# Side-chain replacements in a nanobody designed against DnrO

The target is the DnrO protein of Alphaproteobacteria.

Target sequence: MTALALCLVLGQPALAAGPHAHEGPTATTRPQLDHGKKWPTDDVLRRGMNDISLAMRQSLGPIHSNVFTSARYEALAARIQAQVDDVVGNCKLPEQADQQLHLVLEQIIDGAARMKSGTGRDEGAIKIVRALAQYGEYFDHAGWQPLKH

Starting nanobody, numbered sequentially along the chain: QVQLVESGGGLVQPGGSLRLSCAASGSLFRLRANGWYRQAPGKQRELVAHISYNGNTNYADSVKGRFTISRDNAKNTVYLQMNSLKPEDTAVYYCNEGRNGYDGSRAGDPSIYTSWGQGTQVTVSS

The predicted pose of the binder on its target:
């Protein structure tokens, strides 16, 4: 008989939300360049991102070899979170650059939270590696060295 | 430009409860810190509660155990649950937003906040 036509009535148009951070700070939004140029950085940001990158570089081998303990994940997450806190509280970028930085920092925050607790701690680490790659692609950070992954 | 709109104030008897809400728009809300300040007539605006972007909270001693700050990132809203209200809690309550204060160490410095709401009156009287 009839019946299944009702499913079409629920057709949802509408993501009324724009491409901006309206639906929230999801990790899937990619940064943009400033008219083809990388965004400026300051000393606070560069120091924080260098320490996060170093912490990941020192940890990825053991992580990929599945010998990185829960305690080491928690310590790594805490180190990374402390650097993010310092950057968020103290860096001073122009507003547009700051907005782009937040897209990267949200991914790092999510990755650190995943490493700190729950299942999929290694997926948290991968998320941070990807966010660091985006940082290097979109921000002008002299001496930045990409992580191999 | 960030816009903050407070609601939930009103008149309540001592011992009563109120829940204040502060809806944020135009903000990258998740990475901001939020606070509640209050100002009684003839007094300076003072910190009530602060929440960092990562969920860490800080409270004025006078409200600890009675007030709770929280955030809902999906709704871009910060809340203040006020229980066991006293006449001394009577004030205009302001929500704010800023970049600093993720661990609460500067939460009492009003200059770190870049946006403030219009305020909502809370009156506690018998």
């Amino acid at each position: 008989m009839t019946a299944l036509a009702l499913c079409l009535v629920l057709g949802q148009p509408a993501l009324a939300a724009g491409p901006h951070a309206h639906e929230g700070p999801t990790a899937t939004t990619r940064p943009q360049l400033d008219h083809g140029k990388k965004w400026p950085t300051d000393d606070v940001l560069r120091r924080g991102m260098n320490d996060i990158s170093l912490a990941m570089r020192q940890s990825l081998g053991p992580i990929h070899s599945n010998v990185f303990t829960s305690a080491r994940y928690e310590a790594l997450a805490a180190r990374i979170q402390a650097q993010v806190d310092d950057v968020v509280g103290n860096c001073k970028l122009p507003e547009q650059a700051d907005q782009q930085l937040h897209l990267v920092l949200e991914q790092i925050i999510d990755g650190a939270a995943r490493m700190k607790s729950g299942t999929g701690r290694d997926e948290g680490a991968i998320k941070i590696v990807r966010a660091l790659a985006q940082y290097g692609e979109y921000f002008d950070h002299a001496g930045w060295q990409p992580l191999k992954h | 430009q960030v816009q903050l709109v407070e609601s939930g104030g009103g008149l309540v008897q001592p011992g009563g409860s109120l829940r204040l809400s502060c809806a944020a728009s135009g903000s990258l809300f998740r990475l901001r810190a939020n606070g509640w300040y209050r100002q009684a007539p003839g007094k300076q605006r003072e910190l009530v509660a602060h929440i960092s972007y990562n969920g860490n909270t800080n409270y004025a001693d006078s409200v600890k155990g009675r007030f709770t700050i929280s955030r809902d990132n999906a709704k871009n809203t910060v809340y203040l649950q006020m229980n066991s209200l006293k006449p001394e809690d009577t004030a205009v309550y302001y929500c704010n937003e800023g970049r600093n204060g993720y661990d609460g160490s500067r939460a009492g410095d009003p200059s770190i906040y870049t946006s403030w709401g219009q305020g909502t009156q809370v009156t506690v009287s018998s």

All structures and binding effects described here come from computation, and none is an experimental measurement.

## 1. Leu31Trp and Arg32Lys

Were the binder to take on Leu31Trp and Arg32Lys, both in CDR1, the predicted result would be improved binding. Leu31 rests against the target's helical residues His102, Leu105, Glu106 and Ile109. Tryptophan keeps these partners and also reaches Val88, which suggests that its broad ring suits this partly hydrophobic surface. Lys32 gives up the salt bridge that arginine makes with target Asp98.

The pose shifts as well: binder Asn100 settles against target Gly89, while binder Arg30 loses its packing against Glu106 and its salt bridge to Asp110. Neither replacement can be credited alone, and together they form the new baseline.

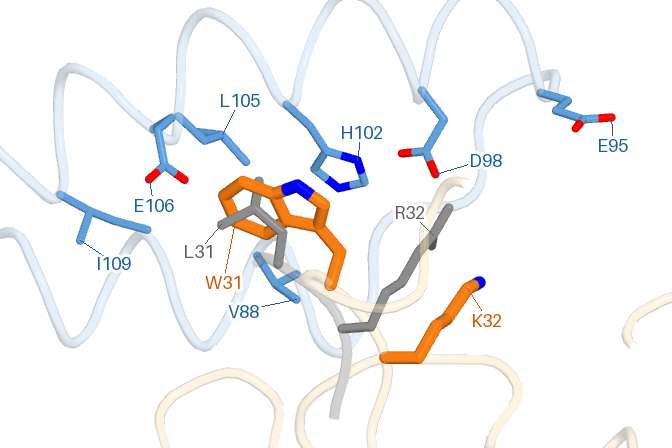
Leu31Trp and Arg32Lys near target Val88, Asp98, His102, Leu105, Glu106 and Ile109, with old side chains gray, new ones orange and target residues blue. These views use one predicted model apiece and draw its polar contacts as dashes; the discussion ignores those that don't recur across predictions.

## 2. Gly101Glu and Arg106Leu

Binding is evaluated for Gly101Glu and Arg106Leu in CDR3, which greatly hurt it in the prediction. In the baseline, binder Gly101 grazes target Val88 and Gly89, and binder Arg106 brushes Asn90. The candidate cannot be placed reliably on the target. A side chain at 101 may crowd the helix end, although the lost arginine could also matter. The baseline stands.

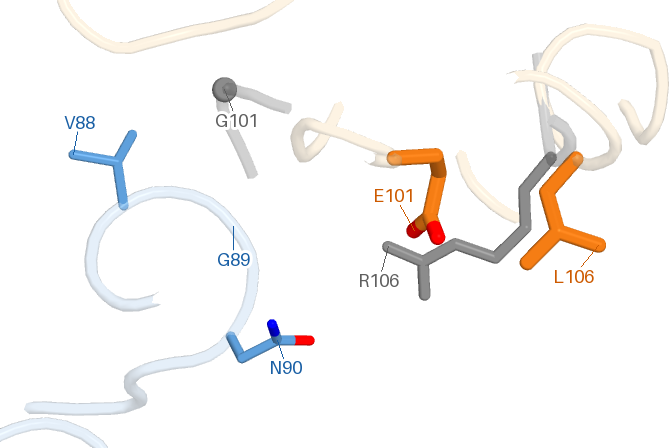
Gly101Glu and Arg106Leu laid onto the baseline pose, beside target Val88, Gly89 and Asn90.

## 3. Arg30Phe and Gly101Arg

With Arg30Phe and Gly101Arg, predicted binding comes out far weaker than for the baseline, which is retained. Binder Arg30 forms a salt bridge with target Glu106 in the baseline, and phenylalanine has no charge to sustain it. No dependable pose emerges. Position 101 has now fared badly with either charge, which hints at a problem of space, though neither replacement there is isolated.

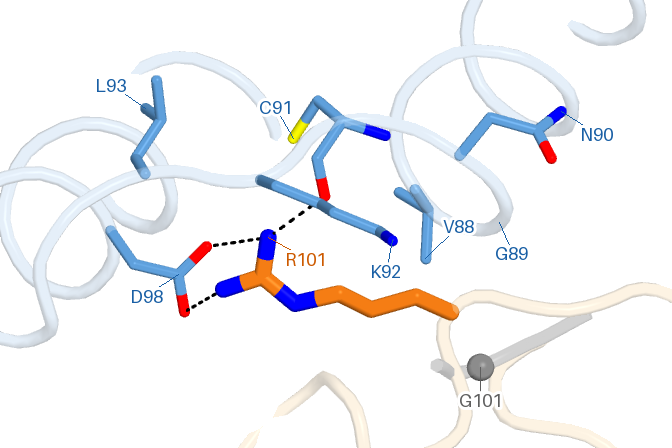
Gly101Arg with target Val88 through Leu93 and Asp98.

## 4. Trp31Leu and Tyr53Trp

Introducing Trp31Leu and Tyr53Trp into the binder sharply decreases its predicted affinity. Tyr53, in CDR2, hydrogen-bonds to target Gln81 and Asp85 while lying against Asp85 and Val88. Tryptophan remains aromatic but is bulkier and lacks the hydroxyl, and leucine at 31 offers less surface than the ring it displaces. The placement becomes uncertain and the candidate is dropped. Since the starting design forms an interface with Leu31, that reversion may not be the whole explanation.

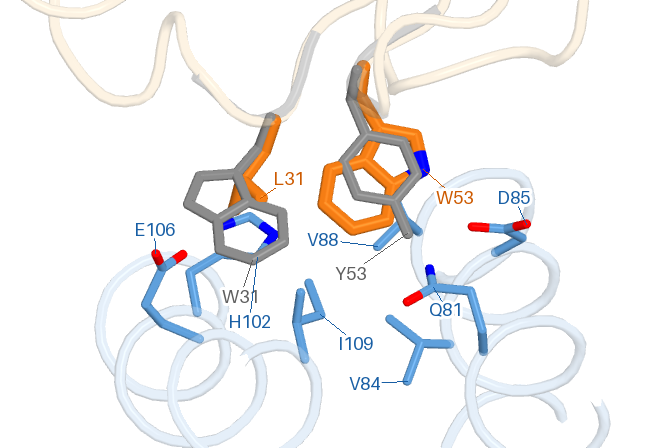
Trp31Leu and Tyr53Trp overlaid on the baseline pose, with target Gln81, Asp85, Val88, His102 and Ile109.

## 5. Trp31Leu and Gly101Phe

Put simply, Trp31Leu with Gly101Phe is predicted to make this binder hold the target much less tightly. Both binder positions border target Val88 in the baseline, so the pair removes a ring from one spot and adds one at another. No convincing complex results, suggesting that bulk at 101 cannot stand in for the tryptophan. Neither replacement is kept.

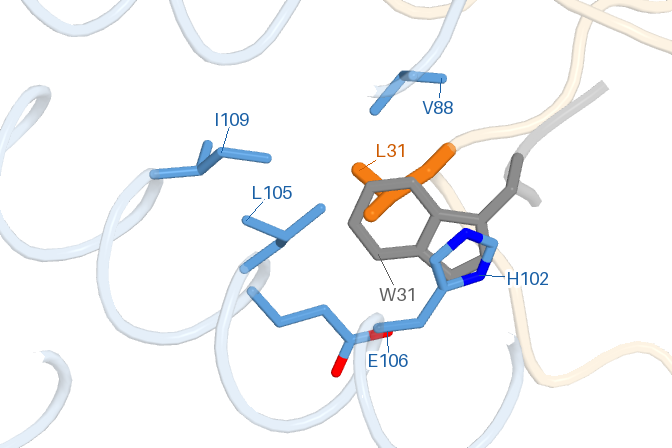
Trp31Leu facing target Val88, His102, Leu105, Glu106 and Ile109.

## 6. Tyr53Asp and Asn100Asp

Were the binder to adopt Tyr53Asp and Asn100Asp, the expected result would be a large loss of binding. Aspartate at 53 removes the ring covering target Val88 and probably brings like charges together at Asp85. At binder position 100, which lies against target Gly89, it exchanges a neutral amide for another negative charge. The model finds no trustworthy pose, and the baseline holds.

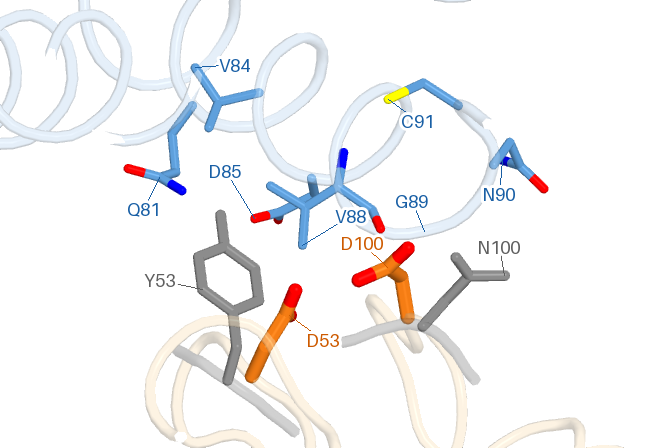
Tyr53Asp and Asn100Asp laid onto the baseline pose, near target Gln81, Asp85, Val88 and Gly89.

## 7. Leu28Gly and Gly98Ala

Binding is next evaluated for Leu28Gly and Gly98Ala, which help it greatly in the model. Binder Leu28, in CDR1, only skims target Asp98, Gln99 and His102, and glycine makes no lasting contact. Binder position 98, in CDR3, has no stable partner on the target before or after. The contacts therefore do not explain the gain. Glycine may free CDR1, or alanine may steady CDR3, but both ideas are conjecture. This candidate becomes the baseline.

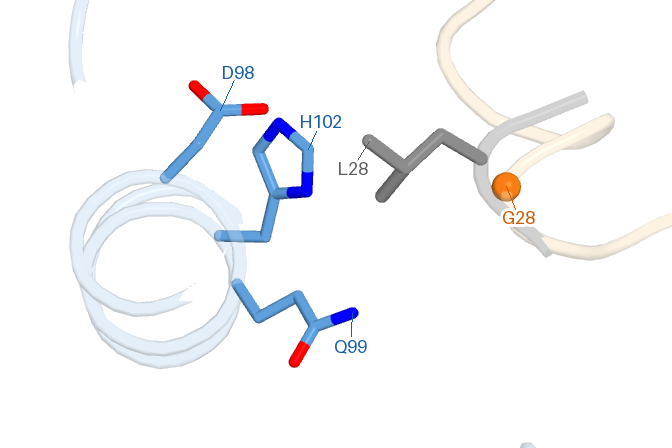
Leu28Gly beside target Asp98, Gln99 and His102.

## 8. Tyr53Val and Asn100Gly

With Tyr53Val and Asn100Gly, computed binding falls far below the baseline. In that baseline, binder Asn100 hydrogen-bonds to the backbone of target Val88 and Cys91, where a helix gives way to a loop, and rests on Gly89. Glycine has no side chain to offer there, while valine cannot reproduce the hydrogen bonds of Tyr53 to target Gln81 and Asp85. Either loss could account for the unresolved pose, and the pair is discarded.

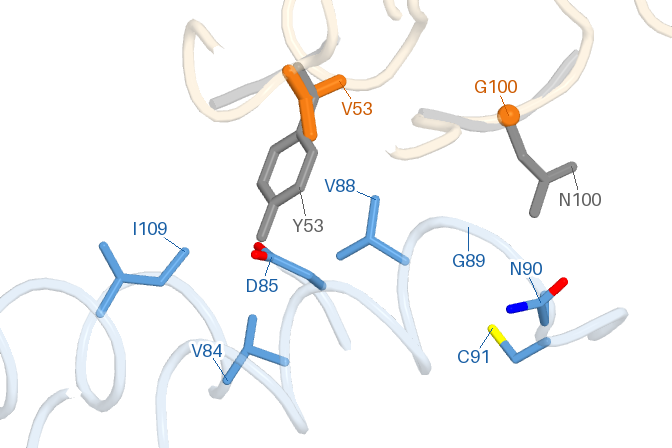
Tyr53Val and Asn100Gly overlaid on the baseline pose, with target Asp85, Val88, Gly89 and Cys91.

## 9. Asn56Ser and Tyr102Glu

Introducing Asn56Ser and Tyr102Glu increases the binder's predicted affinity. Position 56, in CDR2, has no persistent contact with the target as either residue. Binder position 102, in CDR3, only grazes target Gly89, whether as tyrosine or glutamate. The aromatic ring thus appears dispensable, but the contacts give no reason for the improvement. Both replacements enter the baseline.

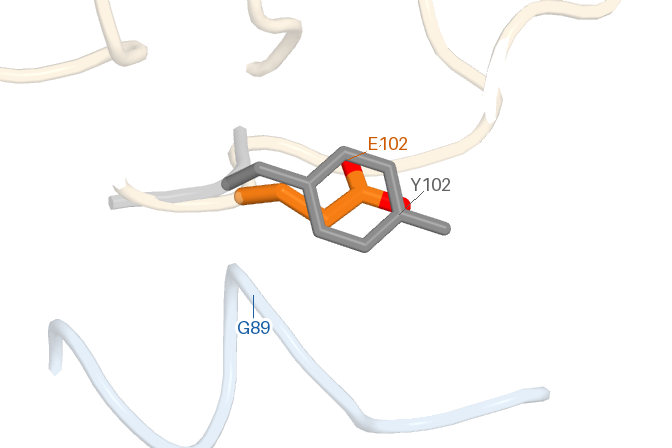
Tyr102Glu next to target Gly89.

## 10. Asn54Gly and Arg99Trp

In plain terms, Asn54Gly with Arg99Trp makes the modelled binder stick much less tightly. Binder Asn54 hydrogen-bonds to target Asp85, and binder Arg99 lies along Lys92 in the target's loop. Glycine removes the bonding amide, while a rigid indole may fit the loop less readily than a flexible arginine. The candidate has no reliable placement and is set aside.

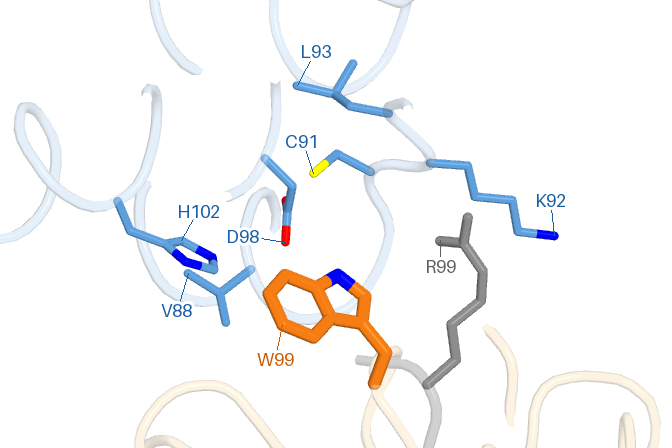
Arg99Trp laid onto the baseline pose, near target Cys91, Lys92, Leu93 and Asp98.

## 11. Trp31Tyr and Asn100Ser

Were the binder to carry Trp31Tyr and Asn100Ser, the predicted result would be a severe loss of binding. Both replacements preserve broad chemical character. Yet tyrosine may not span target Val88 to Ile109 as tryptophan does, and serine may be too short to bond with the backbone of Val88 and Cys91. The pose is left in doubt, suggesting that at least one position needs a precise shape. The baseline is unchanged.

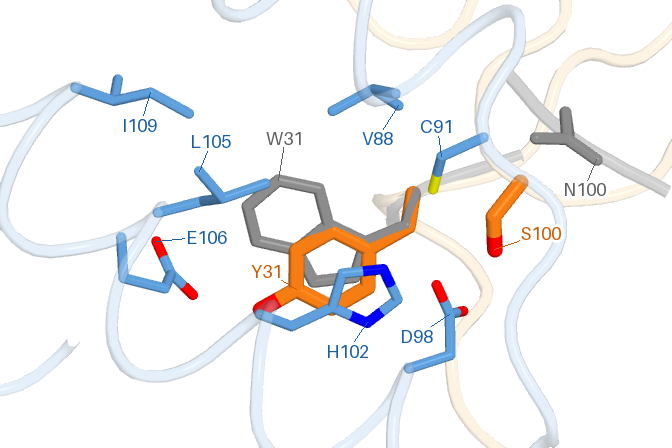
Trp31Tyr and Asn100Ser overlaid on the baseline pose, with target Val88, Cys91, His102, Leu105 and Ile109.

## 12. Ser52Thr and Thr114Asp

Evaluation turns to Ser52Thr and Thr114Asp, which badly hurt predicted binding. Neither binder position, in CDR2 and CDR3 respectively, holds a steady contact with the target before or after. Elsewhere, however, binder Asn100 loses its hydrogen bond to the backbone of target Val88. The effect is presumably indirect, perhaps through loop shape, and the pair is not kept.

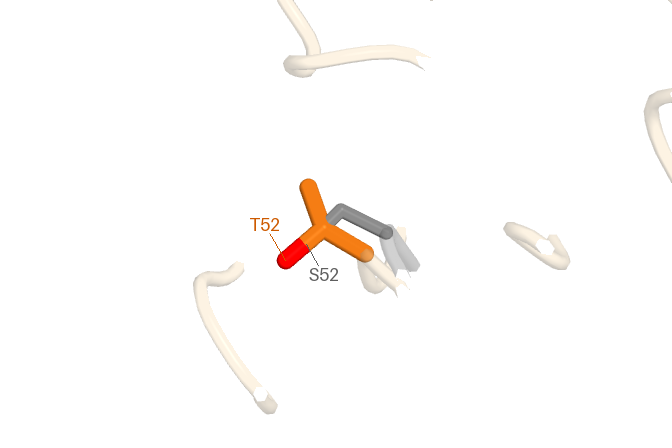
Ser52Thr, with no target residue close enough to be drawn.

## 13. Asp103Thr and Ser105Asp

With Asp103Thr and Ser105Asp in CDR3, binding is predicted to be far weaker than for the baseline. Neither original residue engages the target steadily, and of the new pair only Thr103 brushes it, at Asp85. The pose shifts so that binder Trp31 gains a hydrogen bond to target His102 and binder Asn100 leans on Val88. In exchange, Asn100 loses its hydrogen bond to the Val88 backbone and its contact with Gly89, and binder Asn54 loses its bond to Asp85. The new contacts apparently fail to compensate, so the baseline remains.

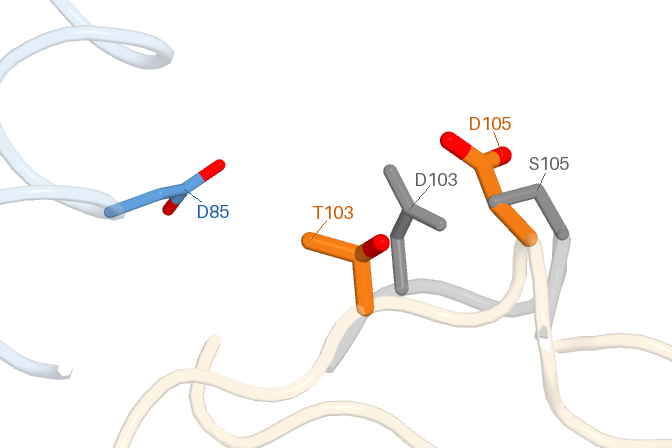
Asp103Thr and Ser105Asp near target Asp85, with the baseline binder laid onto the new pose.

## 14. Lys32Arg and Thr114Asp

Introducing Lys32Arg and Thr114Asp into the binder lowers its computed affinity. The restored arginine does not recover its original salt bridge with target Asp98, and neither position contacts the target consistently, so the contacts leave the decline unexplained. Thr114Asp is shared with candidate 12, which makes it suspect without isolating it. Both replacements are dropped.

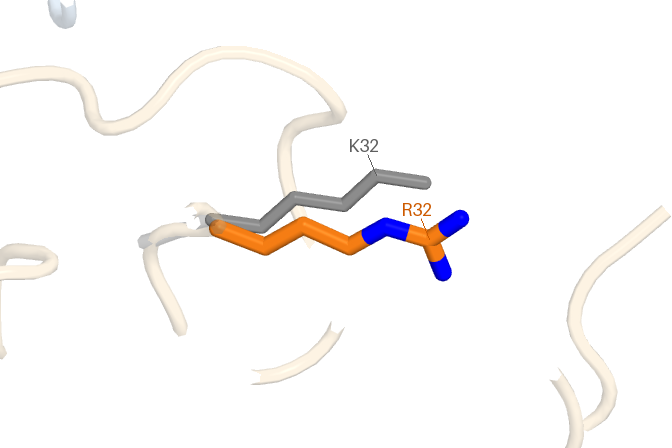
Lys32Arg, with the baseline binder laid onto the new pose and no target residue near enough to show.

## 15. Trp31Leu and Asn100Lys

Simply stated, Trp31Leu with Asn100Lys is expected to loosen the binder's grip considerably. Leucine shrinks the surface offered to the target's hydrophobic patch. Lysine can donate hydrogen bonds, but its long, charged chain probably cannot reproduce the fit of asparagine against the backbone of target Val88 and Cys91. No credible pose is obtained, and the baseline is kept.

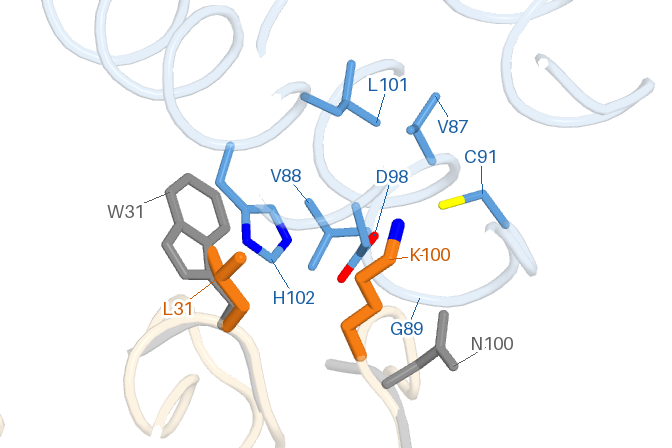
Trp31Leu and Asn100Lys laid onto the baseline pose, among target Val88, Gly89, Cys91 and His102.

## 16. Asn100Thr and Gly101Ile

Were the binder to take on Asn100Thr and Gly101Ile, the model would expect a large loss of binding. In the baseline, binder Gly101 makes a backbone-to-backbone hydrogen bond with target Val88, beside the bonds from Asn100. Threonine and isoleucine both branch close to the main chain and may obstruct this close approach. The candidate's placement is unreliable, and it is not carried forward.

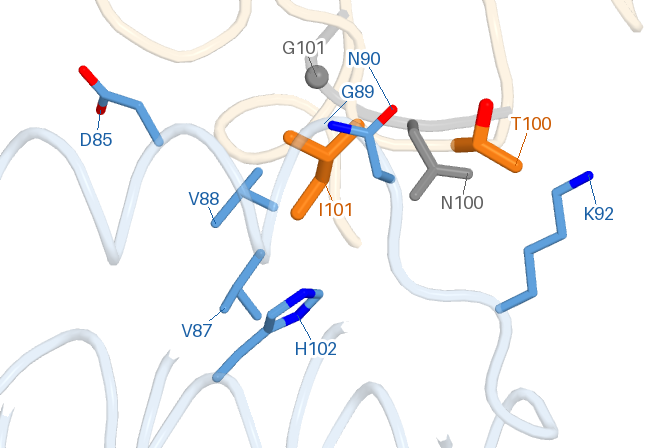
Asn100Thr and Gly101Ile overlaid on the baseline pose, near target Val88, Gly89, Asn90 and Lys92.

## 17. Arg30Lys and Asn54Asp

Binding is evaluated for Arg30Lys and Asn54Asp, which greatly weaken it in the prediction. Lysine keeps the positive charge of binder Arg30 but may lack the reach and geometry for its salt bridge to target Glu106. Aspartate at 54 replaces a hydrogen-bond donor with a negative charge facing target Asp85, a likely source of repulsion. No well-defined pose is found, and the baseline stays.

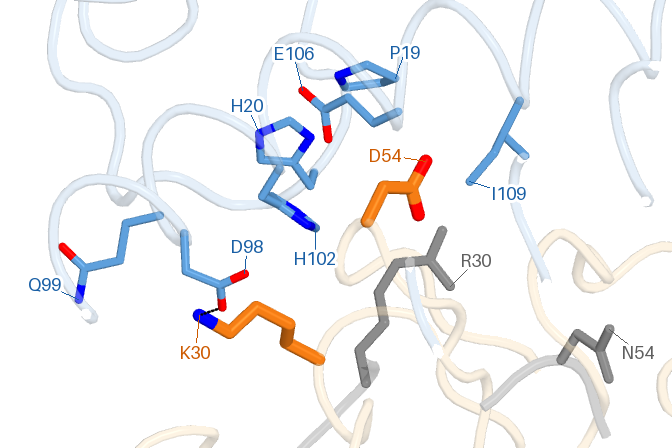
Arg30Lys and Asn54Asp, with target residues including Gln99, His102, Glu106 and Ile109.

## The resulting design and what the target favors

The best design is candidate 9, which carries Leu28Gly, Leu31Trp, Arg32Lys, Asn56Ser, Gly98Ala and Tyr102Glu. Its interface is modelled with confidence, and its predicted binding is far stronger than that of the starting nanobody.

Final sequence: QVQLVESGGGLVQPGGSLRLSCAASGSGFRWKANGWYRQAPGKQRELVAHISYNGSTNYADSVKGRFTISRDNAKNTVYLQMNSLKPEDTAVYYCNEARNGEDGSRAGDPSIYTSWGQGTQVTVSS

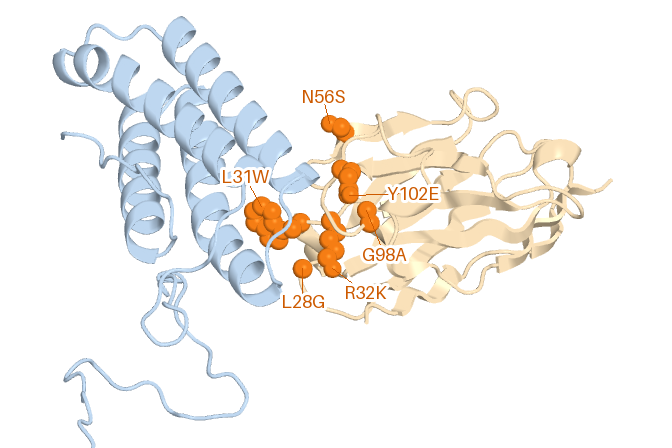
The whole final complex, with the target pale blue, the binder pale orange and side chains that differ from the start shown as orange spheres.

Because every candidate combines two replacements, preferences at single positions remain inferences. In CDR1, the predictions favor a broad tryptophan at 31 across target Val88, His102, Leu105, Glu106 and Ile109, with arginine at 30 pairing with Glu106. In CDR2, they favor tyrosine at 53, whose ring and hydroxyl serve target Gln81, Asp85 and Val88, and a neutral asparagine at 54 bonding to Asp85. In CDR3, they favor arginine at 99 along target Lys92, with asparagine at 100 and glycine at 101 meeting the exposed backbone at the helix end.

The predictions disfavor smaller residues at 31, acidic groups at 53 or 54, and every alternative tried at 100 and 101. Peripheral positions offer room for gains, as the pairs at 28 and 98 and at 56 and 102 show. Even there, the predictions argue against changes that disturb the hydrogen bonds to target Asp85 and the Val88 backbone.